# Mutating a minibinder against a Deinococcus DUF3349 protein

The target is a DUF3349 domain-containing protein from Deinococcus, possibly one domain of it: MTDPSTDALPDELKNGAQWLRHVFPDGIPEQQYHALLAVLDPEFSDRQLARLIAHVTGRDYAYVLNDLYRIQATLPADLDLEPVRQHLNNQGFPDALDADGSHAKSSLQHPHHGRDR

The starting design is a 75-residue minibinder: MEEEILEELRKSPNWEFYRFGLIEWLKYYGIPVDEDNSDDKIISAFYKLPPKVRELVIRTFEKLKEEFEEEEKEQ

Predicted complex (target, then binder):
């Protein structure tokens, strides 16, 4: 998928759609879909996120809204966000959602307190 | 009161979206339903949910209704 559809997606979401396609070139895995909604939720309004995810996945907008509202309401304790969050962070999340390109590696090379886990 | 709300949703042109959401809620709480079940069975299954969960479900459907109305205004 090299071309985002420009007819159905607002201009402010086009960078996010292109970035998500780079992060998930084979599509968003079914087992990561709900975690992805939860991780992206703070960065978008409900409508923006549902439009973005519907566009990238081919899911129906209203079905994505259903899923989003259920996840927001249930705050799933057993939904593991960490694999998706780490994957997105390695690709420059959240700064990569802006028009600017991400730095593939952080220019900061020292961890505070040496916490790797 | 939940009966009145669900009856309103059943008559809505957007019922298919509320029905999809209801099936997903029921699956999340371990009640076995799918799209091949009748609307009556799915609505009966809703009442097997705890009252607090039923309130959450209804609140999310009210939010969906608001979003569908906002979508129509922005076109």
């Amino acid at each position: 998928m090299t071309d985002p559809s420009t007819d159905a997606l607002p201009d402010e979401l086009k960078n996010g759609a292109q970035w998500l396609r780079h992060v998930f070139p084979d599509g968003i895995p079914e087992q990561q879909y709900h975690a992805l909604l939860a991780v992206l939720d703070p960065e978008f309004s409900d409508r923006q996120l549902a439009r973005l995810i519907a566009h990238v996945t081919g899911r129906d907008y209203a079905y994505v809204l259903n899923d989003l509202y259920r996840i927001q309401a249930t705050l799933p304790a057993d939904l593991d966000l960490e694999p998706v969050r780490q994957h997105l962070n390695n690709q420059g999340f959240p700064d990569a959602l802006d028009a600017d390109g991400s730095h593939a590696k952080s220019s900061l090379q020292h961890p505070h307190h040496g916490r790797d886990r | 009161m939940e009966e009145e709300i669900l009856e309103e949703l059943r008559k809505s042109p957007n019922w298919e979206f509320y029905r999809f959401g209801l099936i997903e809620w029921l699956k999340y709480y371990g009640i076995p339903v799918d799209e091949d079940n009748s609307d009556d069975k799915i609505i009966s299954a809703f009442y097997k949910l705890p009252p607090k969960v039923r309130e959450l479900v209804i609140r999310t459907f009210e939010k969906l209704k608001e979003e569908f109305e906002e979508e129509e205004k922005e076109q």

The site is a mostly helical surface of the target, comprising Arg47, Arg51 and much of the stretch from Tyr61 to Pro76. The binder meets it with helices 2 and 4. All structures and changes in binding here come from computation, not experiment. Each design is compared with the working design, the best so far, which begins as the starting sequence.

## L64N

Binder Leu64, in helix 4, lies against target Leu65, Asn66 and Tyr69. Can polar asparagine take its place?

Result: The design ranks far lower and is dropped. No reliable binding arrangement emerges, perhaps because an amide is costly to bury against this largely nonpolar patch.

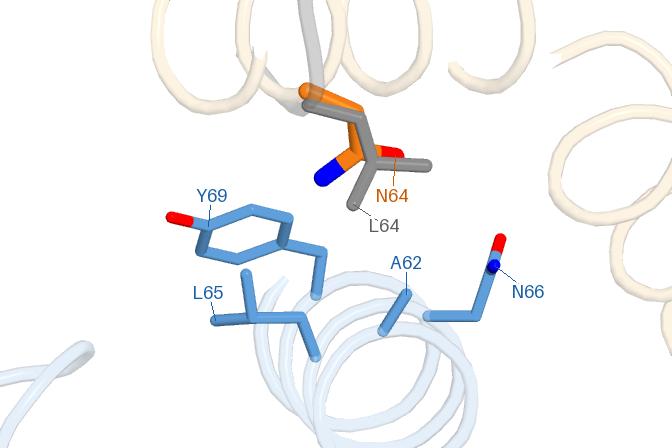
L64N laid onto the earlier design's pose, with the old side chain gray, the new one orange and target Ala62, Leu65, Asn66 and Tyr69 blue. These views use one predicted model apiece and draw its polar contacts as dashes; the text follows the consensus of the predictions, so the two can differ.

## T60E

Binder Thr60, a turn earlier in helix 4, touches target Tyr69. How does glutamate fare here?

Result: The mutation is predicted to be strongly deleterious and is discarded. The binder's placement becomes uncertain; a longer, charged side chain may not fit beside the tyrosine ring.

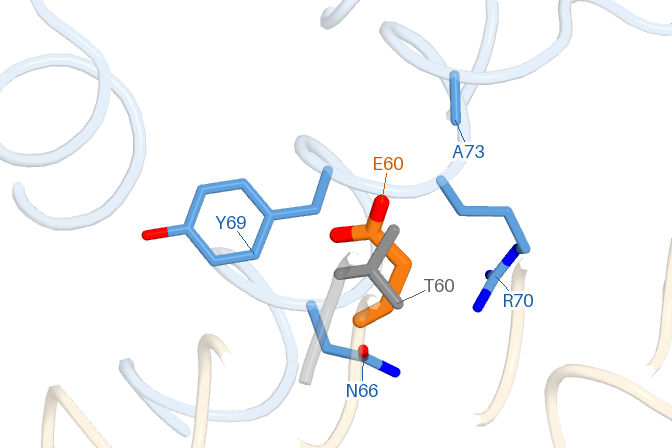
T60E with target Asn66, Tyr69, Arg70 and Ala73.

## F68L

Binder Phe68, in helix 4, rests on target Ala62. What does a smaller hydrophobic residue do?

Result: The design ranks higher and becomes the working design. Leucine keeps the Ala62 contact, while binder Phe17 gains target Asp60 and binder Leu64 loses target Asn66. Leucine may let the helices settle more comfortably.

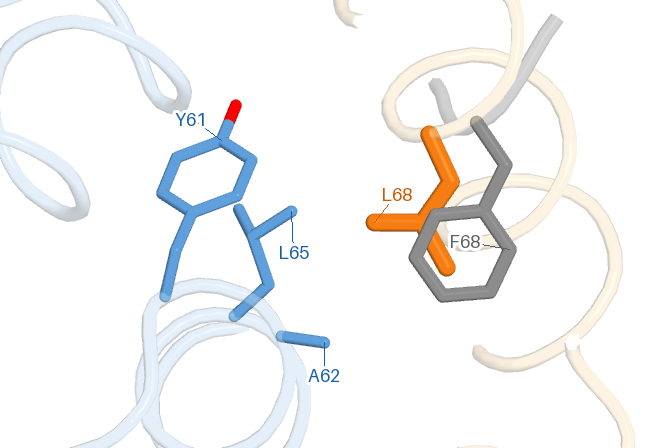
F68L with target Tyr61, Ala62 and Leu65.

## F17A

Binder Phe17, in helix 2, touches target Asp60, Ala62 and Tyr63, and makes a backbone hydrogen bond with target Asn66. What follows from removing its ring?

Result: The design is predicted to bind better, so F17A is carried forward. Only the backbone bond remains here, but binder Phe20 reaches target Asp67 and binder Leu56 reaches target Ala73. Binder Glu24 also nears the like-charged Asp67. The ring may have hindered a closer fit elsewhere.

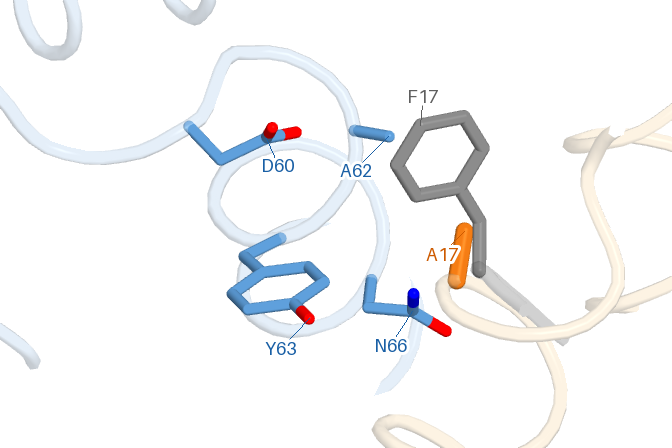
F17A with target Asp60, Ala62, Tyr63 and Asn66.

## L64F

Binder Leu64 now contacts target Leu65 and Tyr69. How does phenylalanine compare?

Result: This design ranks lower, and leucine stays. The ring keeps those contacts and adds target Ala62 and Asn66, yet may crowd the interface. Together with L64N, this suggests that both size and hydrophobicity matter here.

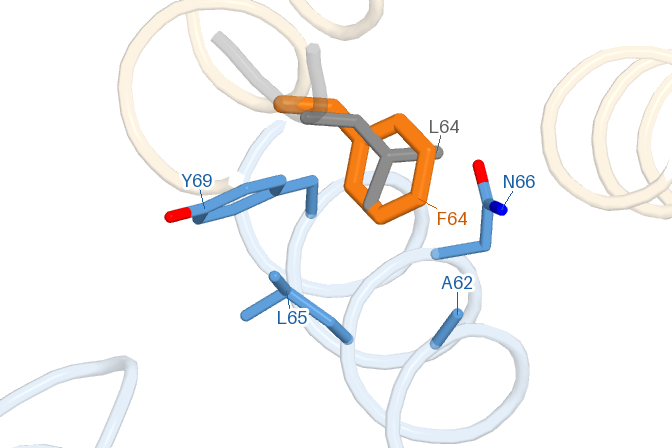
L64F with target Ala62, Leu65, Asn66 and Tyr69.

## E74M

Binder Glu74, at the end of helix 4, forms salt bridges with target Arg47 and Arg51. What happens with uncharged methionine?

Result: The mutation is predicted to be neutral and is not adopted. Methionine only grazes Arg47, and binder Phe20 loses target Asp67. The salt bridges probably add little, as is common for charge pairs exposed to water.

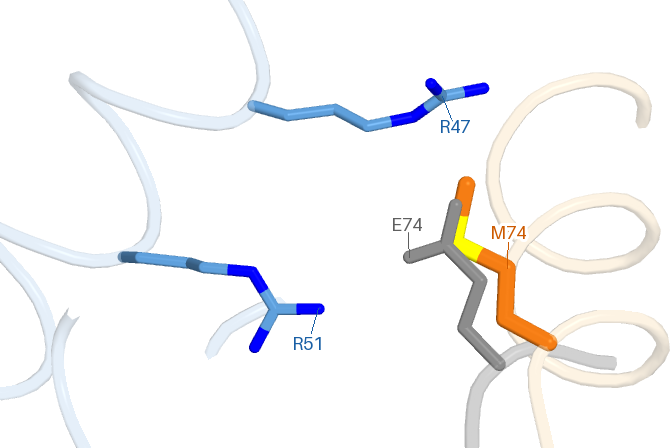
E74M with target Arg47 and Arg51.

## L56F

Binder Leu56, in helix 4, touches target Ala73. What is the effect of an aromatic ring here?

Result: The design is predicted to bind worse and is set aside. Phenylalanine finds no lasting target contact, and binder Phe20 loses target Asp67. The ring may be awkward to accommodate, though the contacts do not establish why.

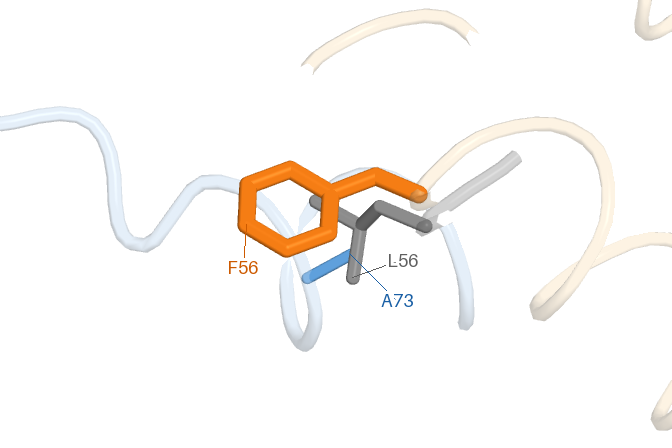
L56F with target Ala73.

## L68A

Binder Leu68 sits against target Tyr61 and Ala62 in the working design. What if it shrinks to alanine?

Result: The design ranks far lower, so Leu68 remains. Alanine has no consistent contact with the target. This position seems to need enough hydrophobic bulk to span the gap, with leucine fitting better than phenylalanine.

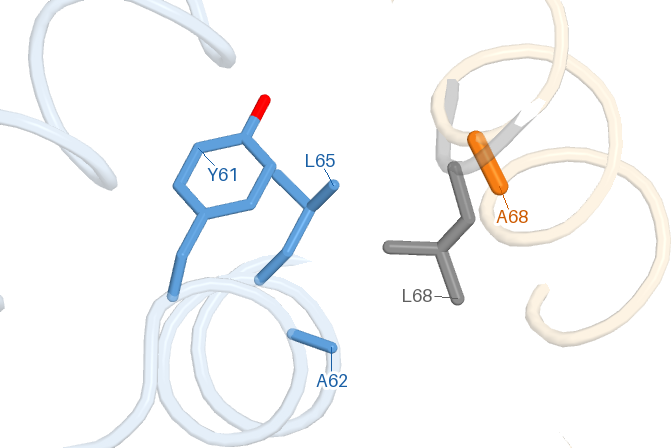
L68A with target Tyr61, Ala62 and Leu65.

## L56A

Binder Leu56 still contacts target Ala73. How does a methyl group serve in its place?

Result: The ranking is about level, and the working design stands. The Ala73 contact disappears, as does that between binder Phe20 and target Asp67. Neither seems essential, so their loss is unlikely to explain L56F.

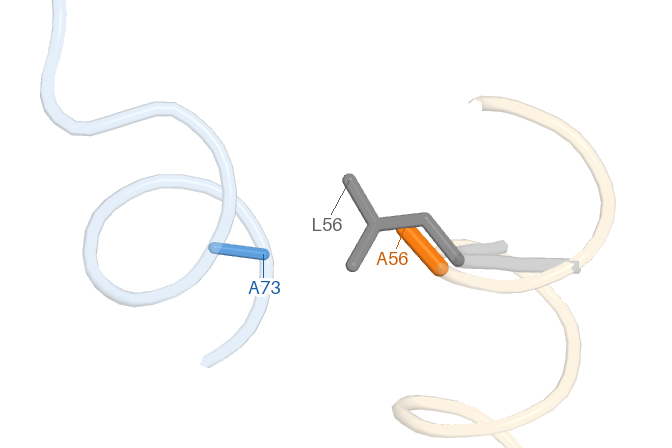
L56A with target Ala73.

## E24Q

Binder Glu24, in helix 2, lies near target Asp67, another negative charge. Does substituting its uncharged counterpart matter?

Result: The change is predicted to be neutral, and Glu24 is retained. Glutamine touches target Arg70, while binder Phe20 loses target Asp67. Any repulsion was probably mild, perhaps offset by the nearby arginine.

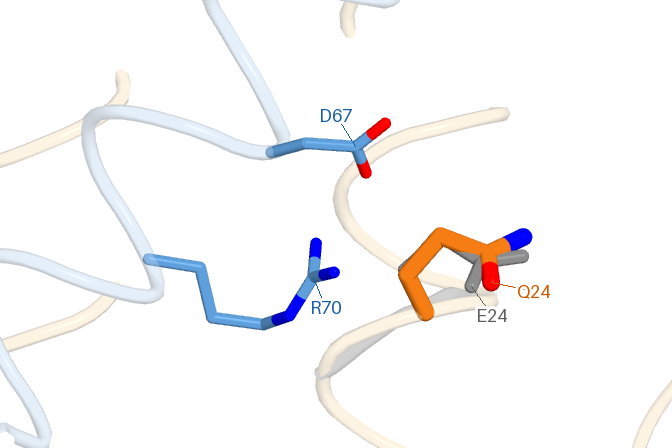
E24Q with target Asp67 and Arg70.

## W25Q

Binder Trp25, in helix 2, lies across target Arg70, Ala73 and Thr74. Can glutamine stand in?

Result: The design is predicted to bind far worse and is dropped. The model finds no dependable placement for the binder. Tryptophan's broad ring likely anchors this end of the site, covering surface that a flexible, polar side chain cannot.

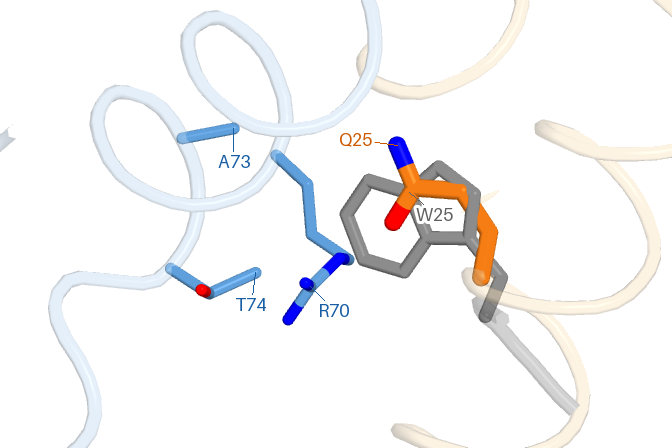
W25Q with target Arg70, Ala73 and Thr74.

## L56Q

Binder Leu56 offers target Ala73 only a nonpolar contact. What does glutamine do here?

Result: Predicted binding is essentially unchanged, and leucine stays. Glutamine touches Ala73 and hydrogen-bonds to its backbone, but that bond may merely replace one with water. The position appears tolerant, with the bulky ring the exception among those tried.

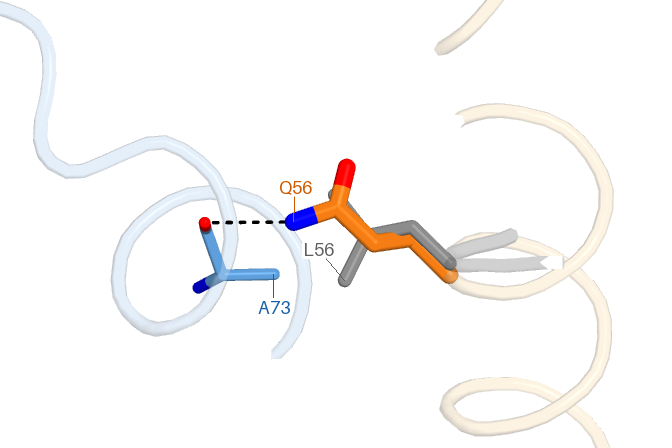
L56Q with target Ala73.

## F20Y

Binder Phe20, in helix 2, meets target Tyr63, Asn66 and Asp67. What comes of adding a hydroxyl?

Result: The mutation is predicted to be beneficial and joins the working design. Tyrosine preserves the ring's contacts and adds a hydrogen bond to Asp67. Its hydroxyl is a good donor for a carboxylate, which plausibly explains the gain.

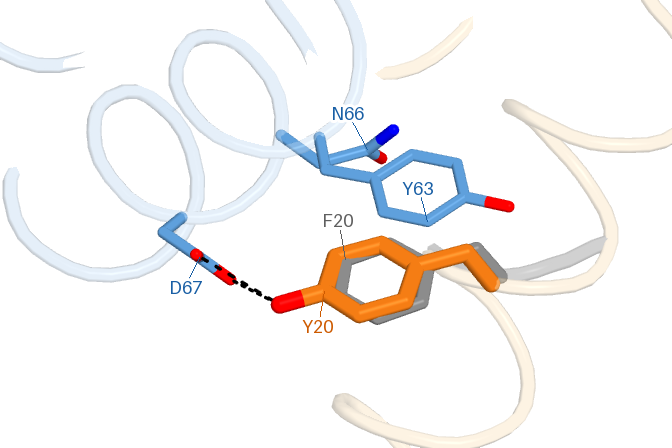
F20Y with target Tyr63, Asn66 and Asp67.

## E67V

Binder Glu67, in helix 4, forms a salt bridge with target Arg47. How does short, nonpolar valine compare?

Result: The design ranks higher and is the new working design. Valine nestles against target Arg47 and Leu65. Binder Glu71 gains a hydrogen bond to target Tyr61, and binder Glu74 loses its bridge to target Arg51. Nonpolar contact seems worth more here than a charge pair.

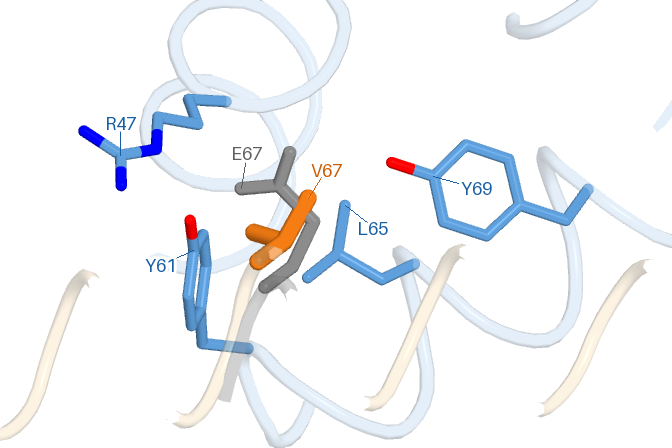
E67V with target Arg47, Tyr61, Leu65 and Tyr69.

## Y20W

Binder Tyr20 touches target Tyr63, Asn66 and Asp67, hydrogen-bonding to the aspartate. What does tryptophan's larger ring do?

Result: The mutation is predicted to be deleterious, so tyrosine remains. Tryptophan touches the same residues but lacks the hydrogen bond, supporting the idea that the hydroxyl gives tyrosine its advantage.

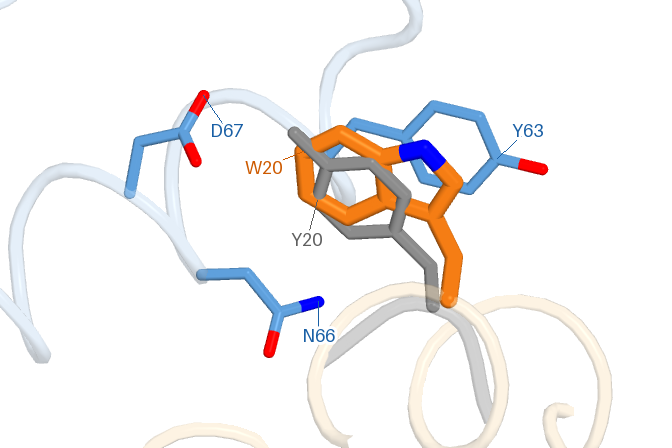
Y20W with target Tyr63, Asn66 and Asp67.

## R19V

Binder Arg19, in helix 2, has no persistent target contact. Does switching to valine matter?

Result: The design ranks about the same and is not adopted. Valine makes no regular contact either, so this position probably lies outside the interface.

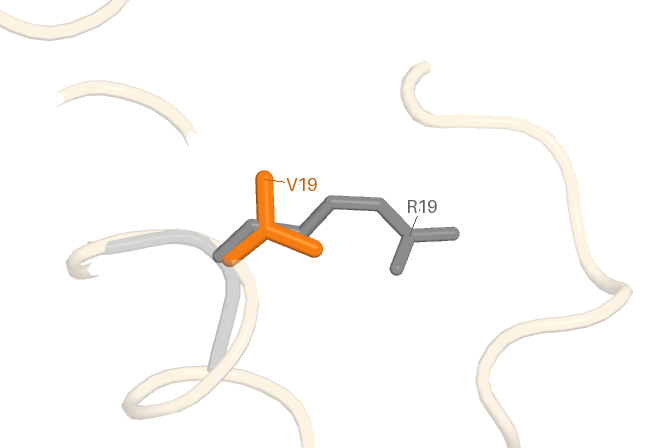
R19V, with no target residue close enough to be drawn.

## The final design

The best design overall combines F68L, F17A, F20Y and E67V. It ranks far higher than the start, and its interface is predicted with confidence.

Its sequence is: MEEEILEELRKSPNWEAYRYGLIEWLKYYGIPVDEDNSDDKIISAFYKLPPKVRELVIRTFEKLKEVLEEEEKEQ

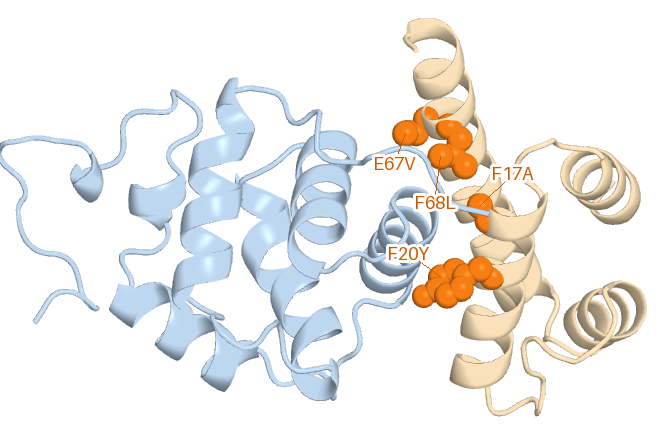
The final complex, with the target pale blue, the binder pale orange and the side chains that differ from the start as orange spheres.

## What this target wants from a binder

The predictions favor a closely fitted, mostly nonpolar face on helix 4. Binder Leu64 covers target Leu65 and Tyr69, binder Leu68 meets target Tyr61 and Ala62, and binder Val67 lies against target Arg47 and Leu65. Binder Thr60, beside target Tyr69, is much preferred to glutamate.

On helix 2, they favor binder Trp25 across target Arg70, Ala73 and Thr74, binder Tyr20 hydrogen-bonded to target Asp67, and a small residue at binder position 17 that keeps the backbone bond with target Asn66. Binder positions 19, 24, 56 and 74 allow some variation, though no mutation tried there brings a clear gain.

In the binder, the predictions argue against polar replacements for Trp25 and Leu64, glutamate at 60, alanine at 68, tryptophan at 20 and phenylalanine at 17, 56, 64 or 68. They favor side chains whose size and polarity suit their spot over those that simply touch more of the target.